An arginine projecting from a helix marked the site on this DUF559 domain-containing protein, with lysines to one side of it and a small patch of leucine and valine to the other. The starting design was a helical minibinder of 91 residues. All structures and mutational effects described here came from computation, and none was measured experimentally.

Target sequence: MPRNTIIPYNPKLKQFARDLRNNSTLSEVLLWRQIKGQKLGYEFHRQVPIDEFIVDFYCHELMLAIEIEGSSHNDKYDYDMNRQTNLQDLGVKFIRFSDVDVKKNMTGVLSALKNKIDEIVRTSPSVPLQRGI

Starting binder: MNIFKKIGLLFKALGKLIVKLKKLGLFTPKVVEVLAEDREFRLLMEHLPTVVMESNGEMNEQIEQTVDNLVDAAQDNEDVQEAVEEIEKNQ

Structure prediction before any mutation:
């Protein structure tokens, strides 16, 4: 599909991303179980290297990064305004959730995530319909 | 809140997990051994008592979801899938 933009990444991040996937936090596991297998209609991946950074969850088709703030696992790479600005300049969209919201308000997290996806689909005509093709 | 009620509820939730795993062929000694080493399964198992203790002593959606996450993690494990395939071959 020509609309799936591939953003290059530093290959040195490959092993670091594998280590993060092997050391998932509880909140990462909880959210992953809700979005894996295209449960929201789009394919997400975990601990994805993009440019010089690793994002918690990423959908290539939507160019949407999901991040969990306050995860002890991601504290070294968490919340850097230069990081977010650099990735936004490359076309990446962000949505962030607190660790507490993921653990205690998954309904709210999924609602916000569905709304973000709908917004992206409405405003980006290059994203094709997932169903009925 | 009555801790004996919550201990009883925890055993109910574990029983539910076991029944669901048995229906899927995922409660054999080999599969249980594989799951005991799976990080995501362990994290979810450790979370279950927390969800029960935060409850009102009654089964709720959060407990049901945690049980379902455990079943899903067990089904998702590639070593479990291999273990099930070996059992099916020997039948």
């Amino acid at each position: 599909m020509p609309r799936n933009t591939i953003i290059p990444y530093n290959p040195k991040l490959k092993q670091f991303a594998r280590d993060l996937r092997n050391n998932s936090t509880l909140s990462e596991v909880l959210l992953w179980r809700q979005i894996k297998g295209q449960k929201l209609g789009y394919e997400f991946h975990r601990q994805v290297p993009i440019d010089e950074f690793i994002v918690d969850f990423y959908c290539h088709e939507l160019m949407l990064a999901i991040e969990i703030e306050g995860s002890s696992h991601n504290d070294k790479y968490d919340y850097d305004m230069n990081r977010q600005t650099n990735l936004q300049d490359l076309g990446v969209k962000f949505i962030r959730f607190s660790d507490v919201d993921v653990k205690k308000n998954m309904t709210g997290v999924l609602s916000a995530l569905k709304n973000k996806i709908d917004e992206i689909v409405r405003t980006s005509p290059s994203v094709p319909l997932q169903r009925g093709i | 809140m009555n801790i004996f009620k919550k201990i009883g509820l925890l055993f109910k939730a574990l029983g539910k997990l076991i029944v669901k795993l048995k229906k899927l062929g995922l409660f054999t000694p080999k599969v249980v051994e594989v799951l005991a080493e799976d990080r995501e399964f362990r994290l979810l198992m450790e979370h279950l008592p927390t969800v029960v203790m935060e409850s009102n002593g009654e089964m709720n959606e959060q407990i049901e979801q945690t049980v379902d996450n455990l079943v899903d993690a067990a089904q998702d494990n590639e070593d479990v899938q291999e273990a099930v395939e070996e059992i099916e071959k020997n039948q």

That arginine, target R33, formed salt bridges with binder E40 on helix 3 and with D72 and D76 on helix 4, while binder N69 rested against it. Along helix 3, binder L43, L44 and H47 covered the target's L26, V29 and L30, flanked by binder R39 at a target loop and binder E54 at target K104. Each candidate was compared with its parent sequence, the best design up to that point.

## Candidate 1

The mutation was L43F, and its predicted effect was a far looser hold on the target. Binder L43 had rested on target L26, whereas the phenylalanine variant could not be placed reliably. The rigid ring was probably too bulky for that space, although it was still hydrophobic.

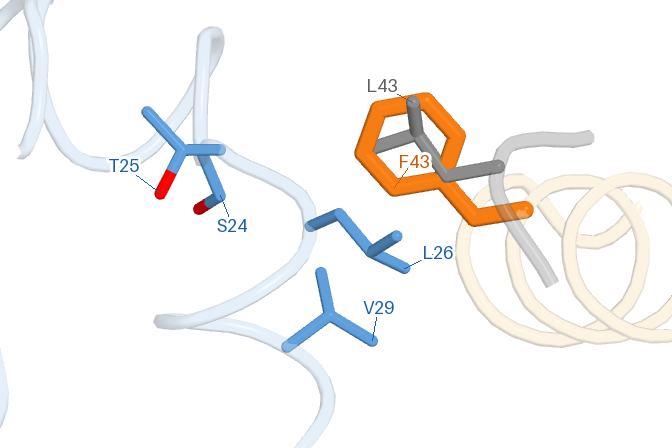
L43F beside target T25, L26 and V29, with the old side chain gray, the new one orange and target residues blue. Throughout, dashed lines are the polar contacts of just the one model drawn; a bond that most other predictions lack is treated as absent in the text.

## Candidate 2

E40R with D72G was predicted to be a severe impairment. Binder E40 had paired with target R33 and R46, and binder D72 with R33 and K36. No dependable binding mode remained, plausibly because one acid was removed and the other turned positive opposite a basic surface.

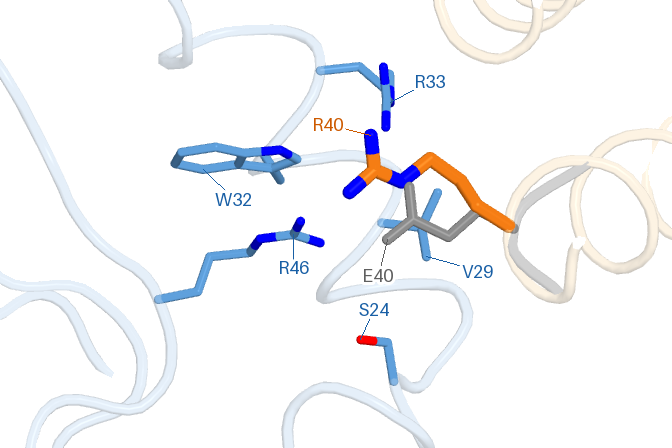
E40R near target V29, R33 and R46, with the variant laid onto the parent's pose.

## Candidate 3

With R39N and D72Q, predicted affinity sank below that of the parent sequence. Binder N39 kept the hydrogen bond to the backbone of target S24 but lost the arginine's packing against N23. Binder Q72 exchanged the salt bridges to target R33 and K36 for a hydrogen bond to target K39. Either loss could have outweighed a new contact between binder L43 and target T25.

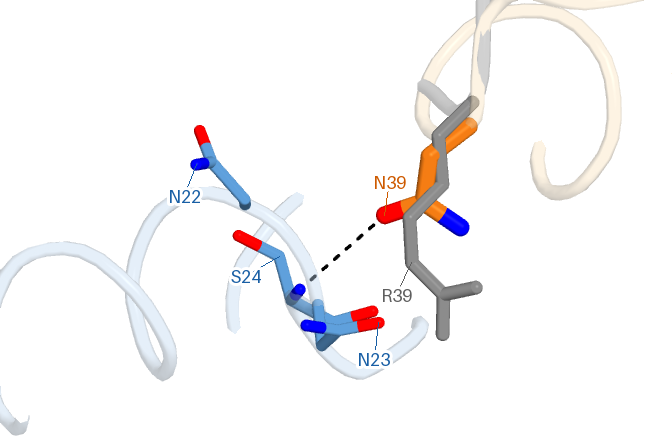
R39N beside target N22, N23 and S24.

## Candidate 4

With R39S and D72Q present, the binder's grip was expected to loosen greatly. The parent's contacts with target N23, S24, R33 and K36 gave way to an uncertain placement. Only binder position 39 differed from the previous candidate, suggesting that serine was too short to hold the loop as asparagine had.

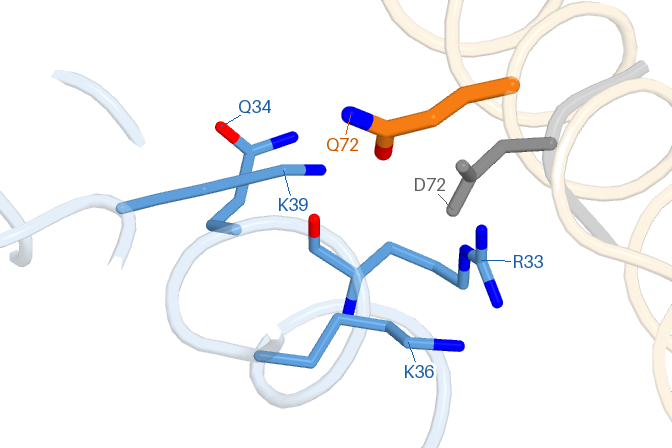
D72Q among target R33, K36 and K39.

## Candidate 5

The verdict on P49V with D72E was improved predicted binding. Binder E72 kept the packing and salt bridge with target R33, added a backbone hydrogen bond with it, and paired with target K39 in place of K36. Binder position 49 made no lasting contact before or after. The longer acid offered a likely explanation, but replacing a proline could also have steadied helix 3. Both mutations were carried forward.

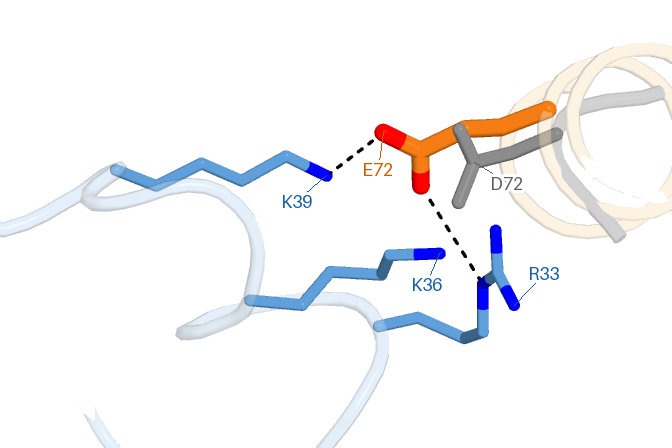
D72E facing target R33, K36 and K39.

## Candidate 6

According to the model, E54L likely diminished binding. Binder E54 had formed a salt bridge with target K104, and leucine found no steady partner in its place. This charge pair therefore seemed useful despite lying apart from the main cluster.

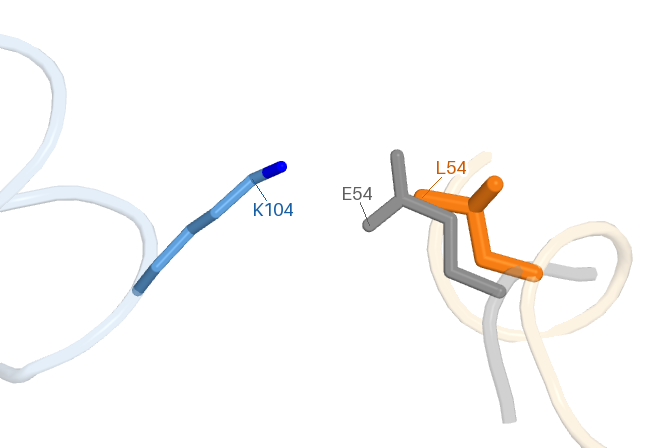
E54L opposite target K104.

## Candidate 7

R39T and A73E came together, and the computed hold was much looser, with no convincing placement of the binder. A short, branched threonine probably could not reproduce the arginine's contacts with target N23 and S24. Binder A73 had only grazed target R33, but glutamate there may have shared the blame.

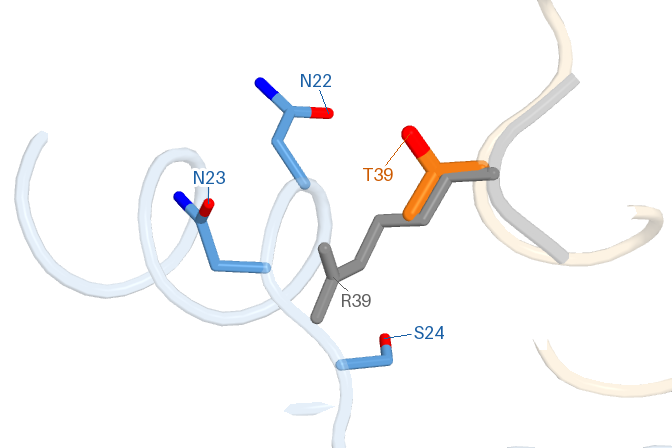
R39T next to target N22, N23 and S24.

## Candidate 8

N69D with E72Q was a probable impairment in the model. Binder D69 retained the asparagine's packing on target R33 and its hydrogen bond to Q34. Binder Q72 made hydrogen bonds with target R33 and K39 but lost the salt bridges and the packing. That pointed to the missing charge at 72, although the mutations were not separated.

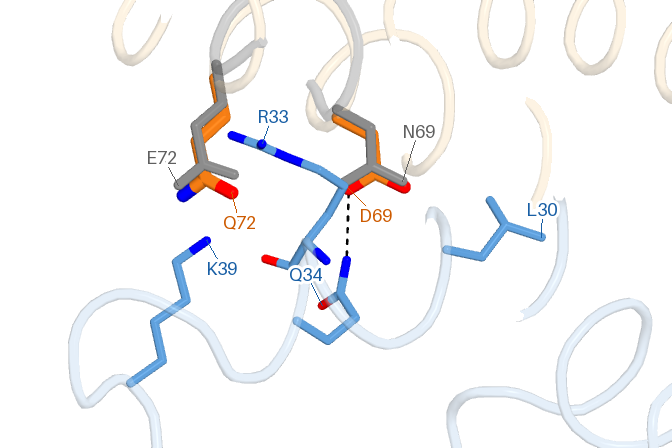
N69D and E72Q with target R33, Q34 and K39.

## Candidate 9

The N69F variant's predicted affinity rose above that of the parent sequence. Binder F69 gave up the hydrogen bond to target Q34 and lay against both R33 and Q34, while binder L43 picked up target T25. These polar target residues have nonpolar stems, and covering them with a ring was apparently worth more than the hydrogen bond. N69F joined the parent sequence.

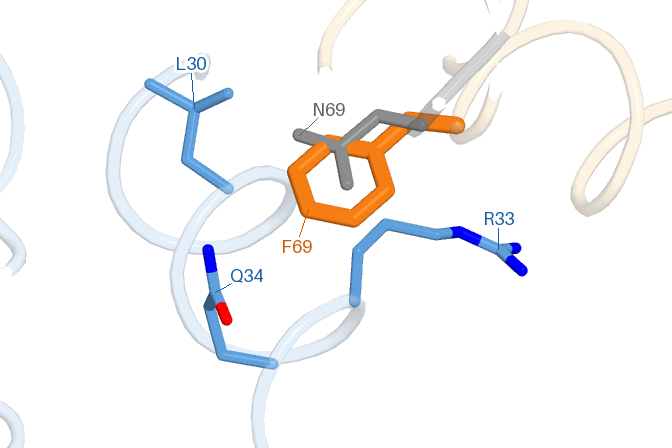
N69F beside target L30, R33 and Q34.

## Candidate 10

With the reversion E72D in place, the hold was expected to loosen. Aspartate still paired with target R33 but no longer packed against it, and its other partner switched from target K39 to K36. Binder F69 gained target L30, and binder L43 lost target T25. Since the charge was unchanged, this single mutation argued that glutamate's extra reach mattered.

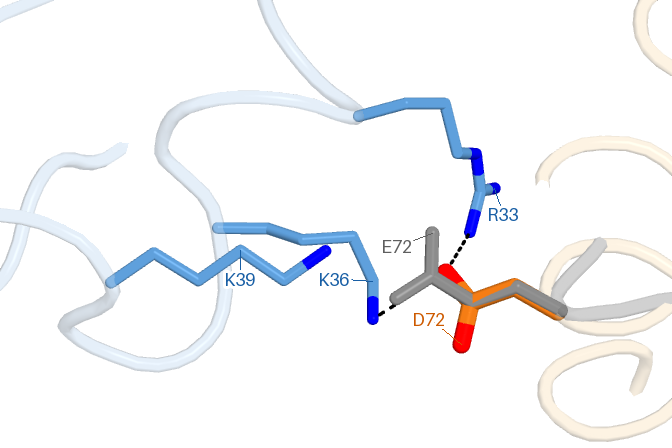
E72D facing target R33, K36 and K39.

## Candidate 11

T28S, Q62E, F69L and E72D added up to poorer predicted binding. Binder L69 merely brushed target L30, R33 and Q34, and binder D72 again lost the packing on R33. Binder S28 made no steady contact, and E62 only skimmed target K103 and K104. E72D had been unfavorable alone, so the cost of losing the ring remained uncertain.

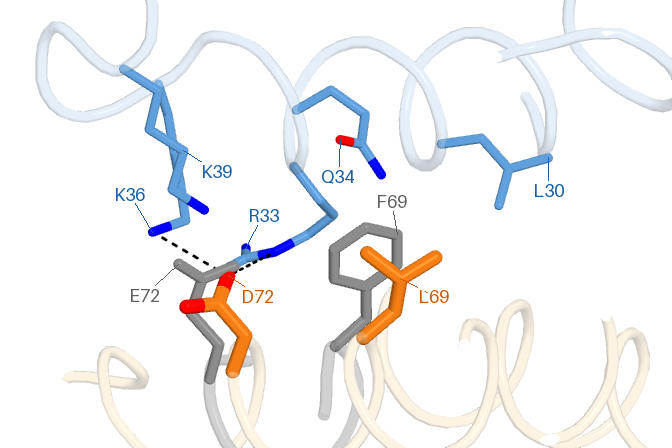
E72D and F69L near target R33, Q34, K36 and K39.

## Candidate 12

The model indicated that L9R, R39K, E72D and E88K likely weakened binding sharply. The binder's new K39 hydrogen-bonded to the backbone of target N22, abandoning N23 and S24. Binder D72 paired with target R33, K36 and K39 but lacked the glutamate's packing. Binder positions 9 and 88 had no steady target partners, so contacts could not explain any part they played.

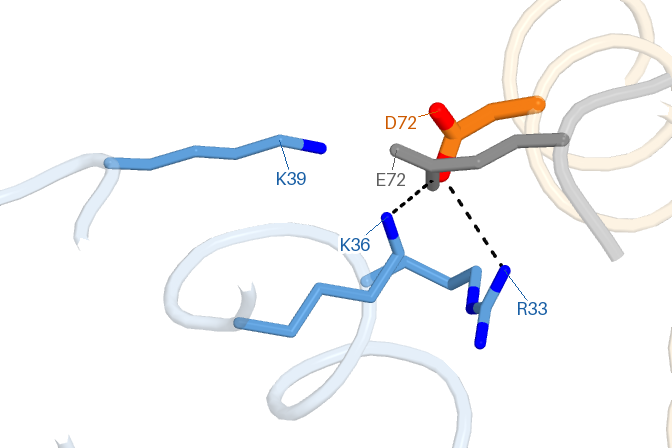
E72D among target R33, K36 and K39.

## Candidate 13

The mutations were L43Y, L44P, E54L and F69A, and the modelled hold was far looser. The original side chains had touched target T25, L26, V29, R33, Q34 and K104, and the variant found no reliable orientation. Proline may have distorted helix 3, but crowding by tyrosine and the loss of the acid and the ring were also plausible causes.

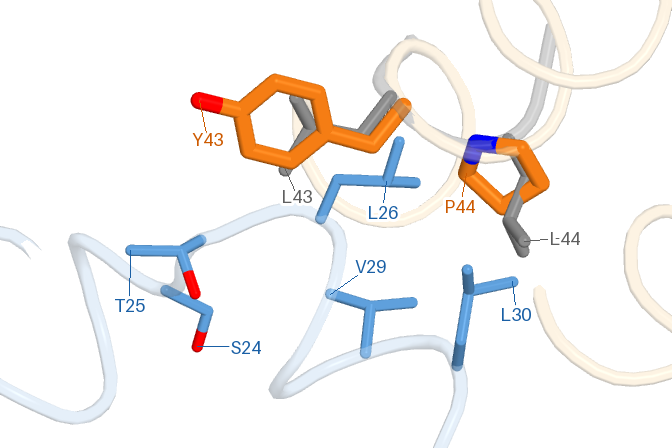
L43Y and L44P near target T25, L26 and V29, with the variant superposed on the parent's pose.

## Candidate 14

Q65I was predicted to be roughly a wash. Glutamine and isoleucine alike made only glancing contact with target Q34. Binder L43 lost its packing on target T25, which suggested that this contact counted for little. The mutation was not kept.

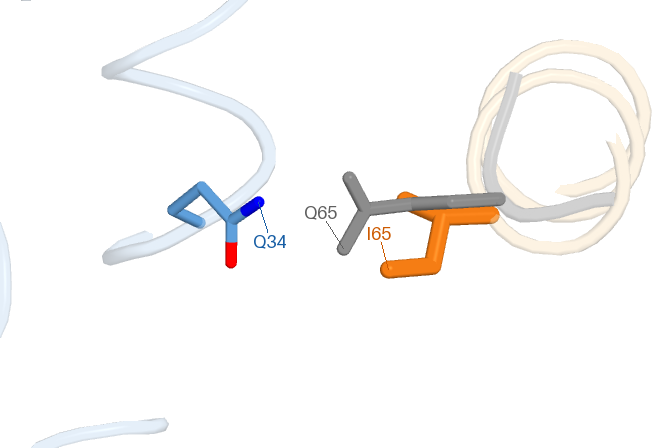
Q65I beside target Q34.

## Candidate 15

With R39Y, L44K, E72R and D76I, computed affinity fell far below that of the parent sequence. Binder E72 and D76 had together engaged target R33, K36 and K39, and no credible complex emerged for the variant. Arginine probably repelled that basic cluster, while lysine brought a charge to hydrophobic target V29 and tyrosine may have upset the loop contacts.

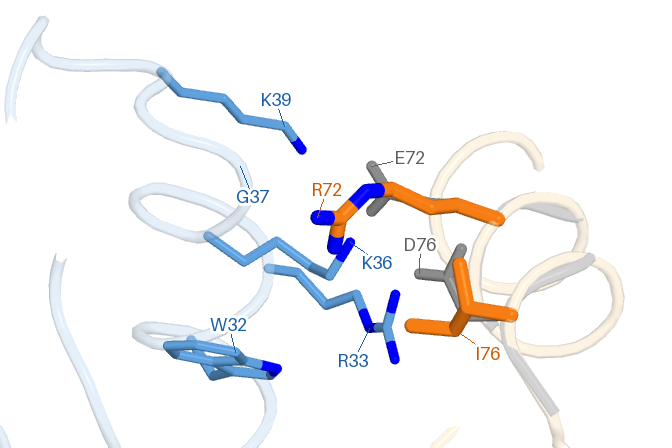
E72R and D76I near target R33, K36 and K39, with the variant laid onto the parent's pose.

## Candidate 16

Given E40S alone, the binder's hold was expected to slacken greatly. Serine still touched target V29, but the salt bridges to R33 and R46 vanished, and binder F69 slipped off target Q34. The carboxylate thus appeared to supply most of this position's value.

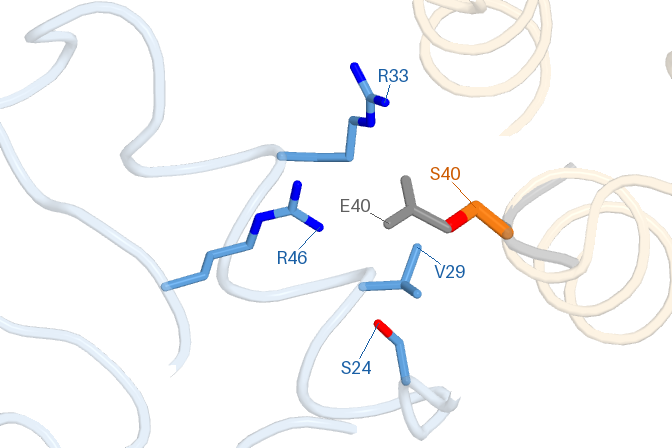
E40S with target V29, R33 and R46.

## Candidate 17

Together, G57E, Q65E, A73L and A83V gave improved predicted binding. Binder E65 turned a glancing contact with target Q34 into a hydrogen bond. Binder L73 only grazed target R33, as alanine had, and binder E57 and V83 made no lasting contact. Meanwhile, binder E40 released target R33, kept R46, and gained packing and a hydrogen bond with S24. The new hydrogen bonds may have helped, though no single mutation could be credited. All four were carried forward.

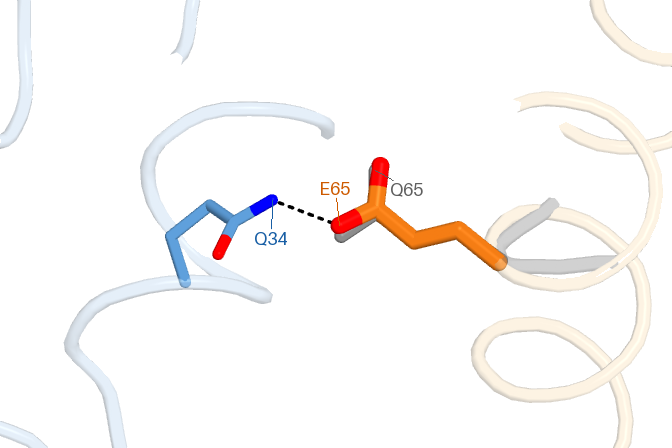
Q65E beside target Q34.

## Candidate 18

By the model's account, R39F with F69Y likely reduced binding severely. The binder's position became uncertain. Phenylalanine could not donate the arginine's hydrogen bond to target S24, which seemed the simplest explanation, although the added hydroxyl at binder position 69 might also have fitted poorly against target R33 and Q34.

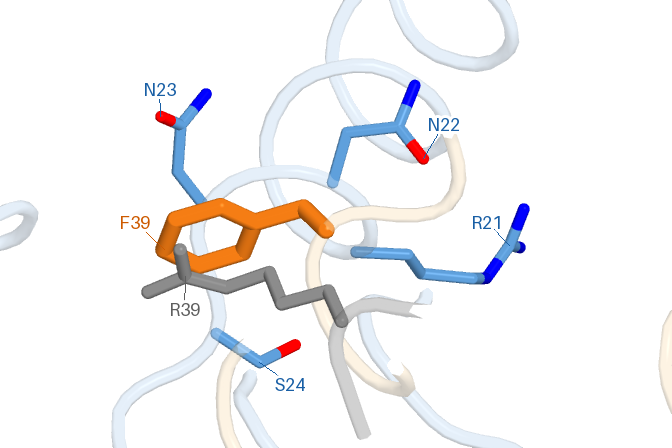
R39F near target N22, N23 and S24.

## Candidate 19

The mutations were E40K and E54F, and the predicted grip was much looser. The two glutamates had paired with target R46 and K104, respectively, and no trustworthy arrangement was found without them. Lysine presumably repelled R46, while phenylalanine offered K104 no countercharge.

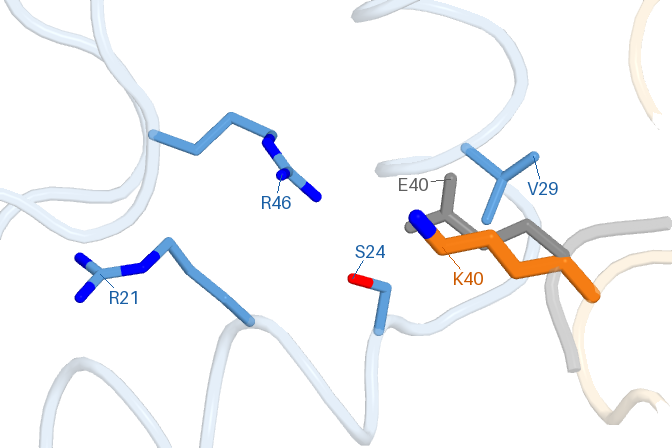
E40K among target S24, V29 and R46.

## What the predictions favored

Candidate 17 was the best design overall, with far better predicted binding than the start and a confidently modelled interface. It carried P49V, G57E, Q65E, N69F, D72E, A73L and A83V.

Final binder: MNIFKKIGLLFKALGKLIVKLKKLGLFTPKVVEVLAEDREFRLLMEHLVTVVMESNEEMNEQIEETVDFLVELAQDNEDVQEVVEEIEKNQ

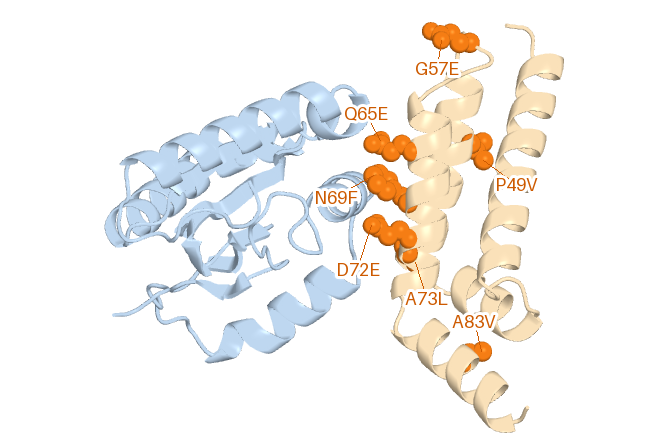
The final complex, with the target pale blue, the binder pale orange and side chains that differ from the start as orange spheres.

The predictions favored acids facing this target's basic residues: binder E40 at target R46, E54 at K104, E72 at R33 and K39, and D76 at R33 and K36. Single mutations supported the first three, and at 72 glutamate did better than aspartate. Nearby on helix 4, they favored phenylalanine at 69 across target R33 and Q34, and possibly glutamate at 65 as a hydrogen-bond partner for Q34.

On helix 3, the favored designs kept arginine at 39 against target N23 and S24; every replacement fared worse, though always alongside other mutations. Binder L43, L44 and the untested H47 covered target L26, V29 and L30. The predictions argued against an aromatic ring at 43 and against neutralizing or reversing the interface acids, and, less directly, against proline or lysine at 44.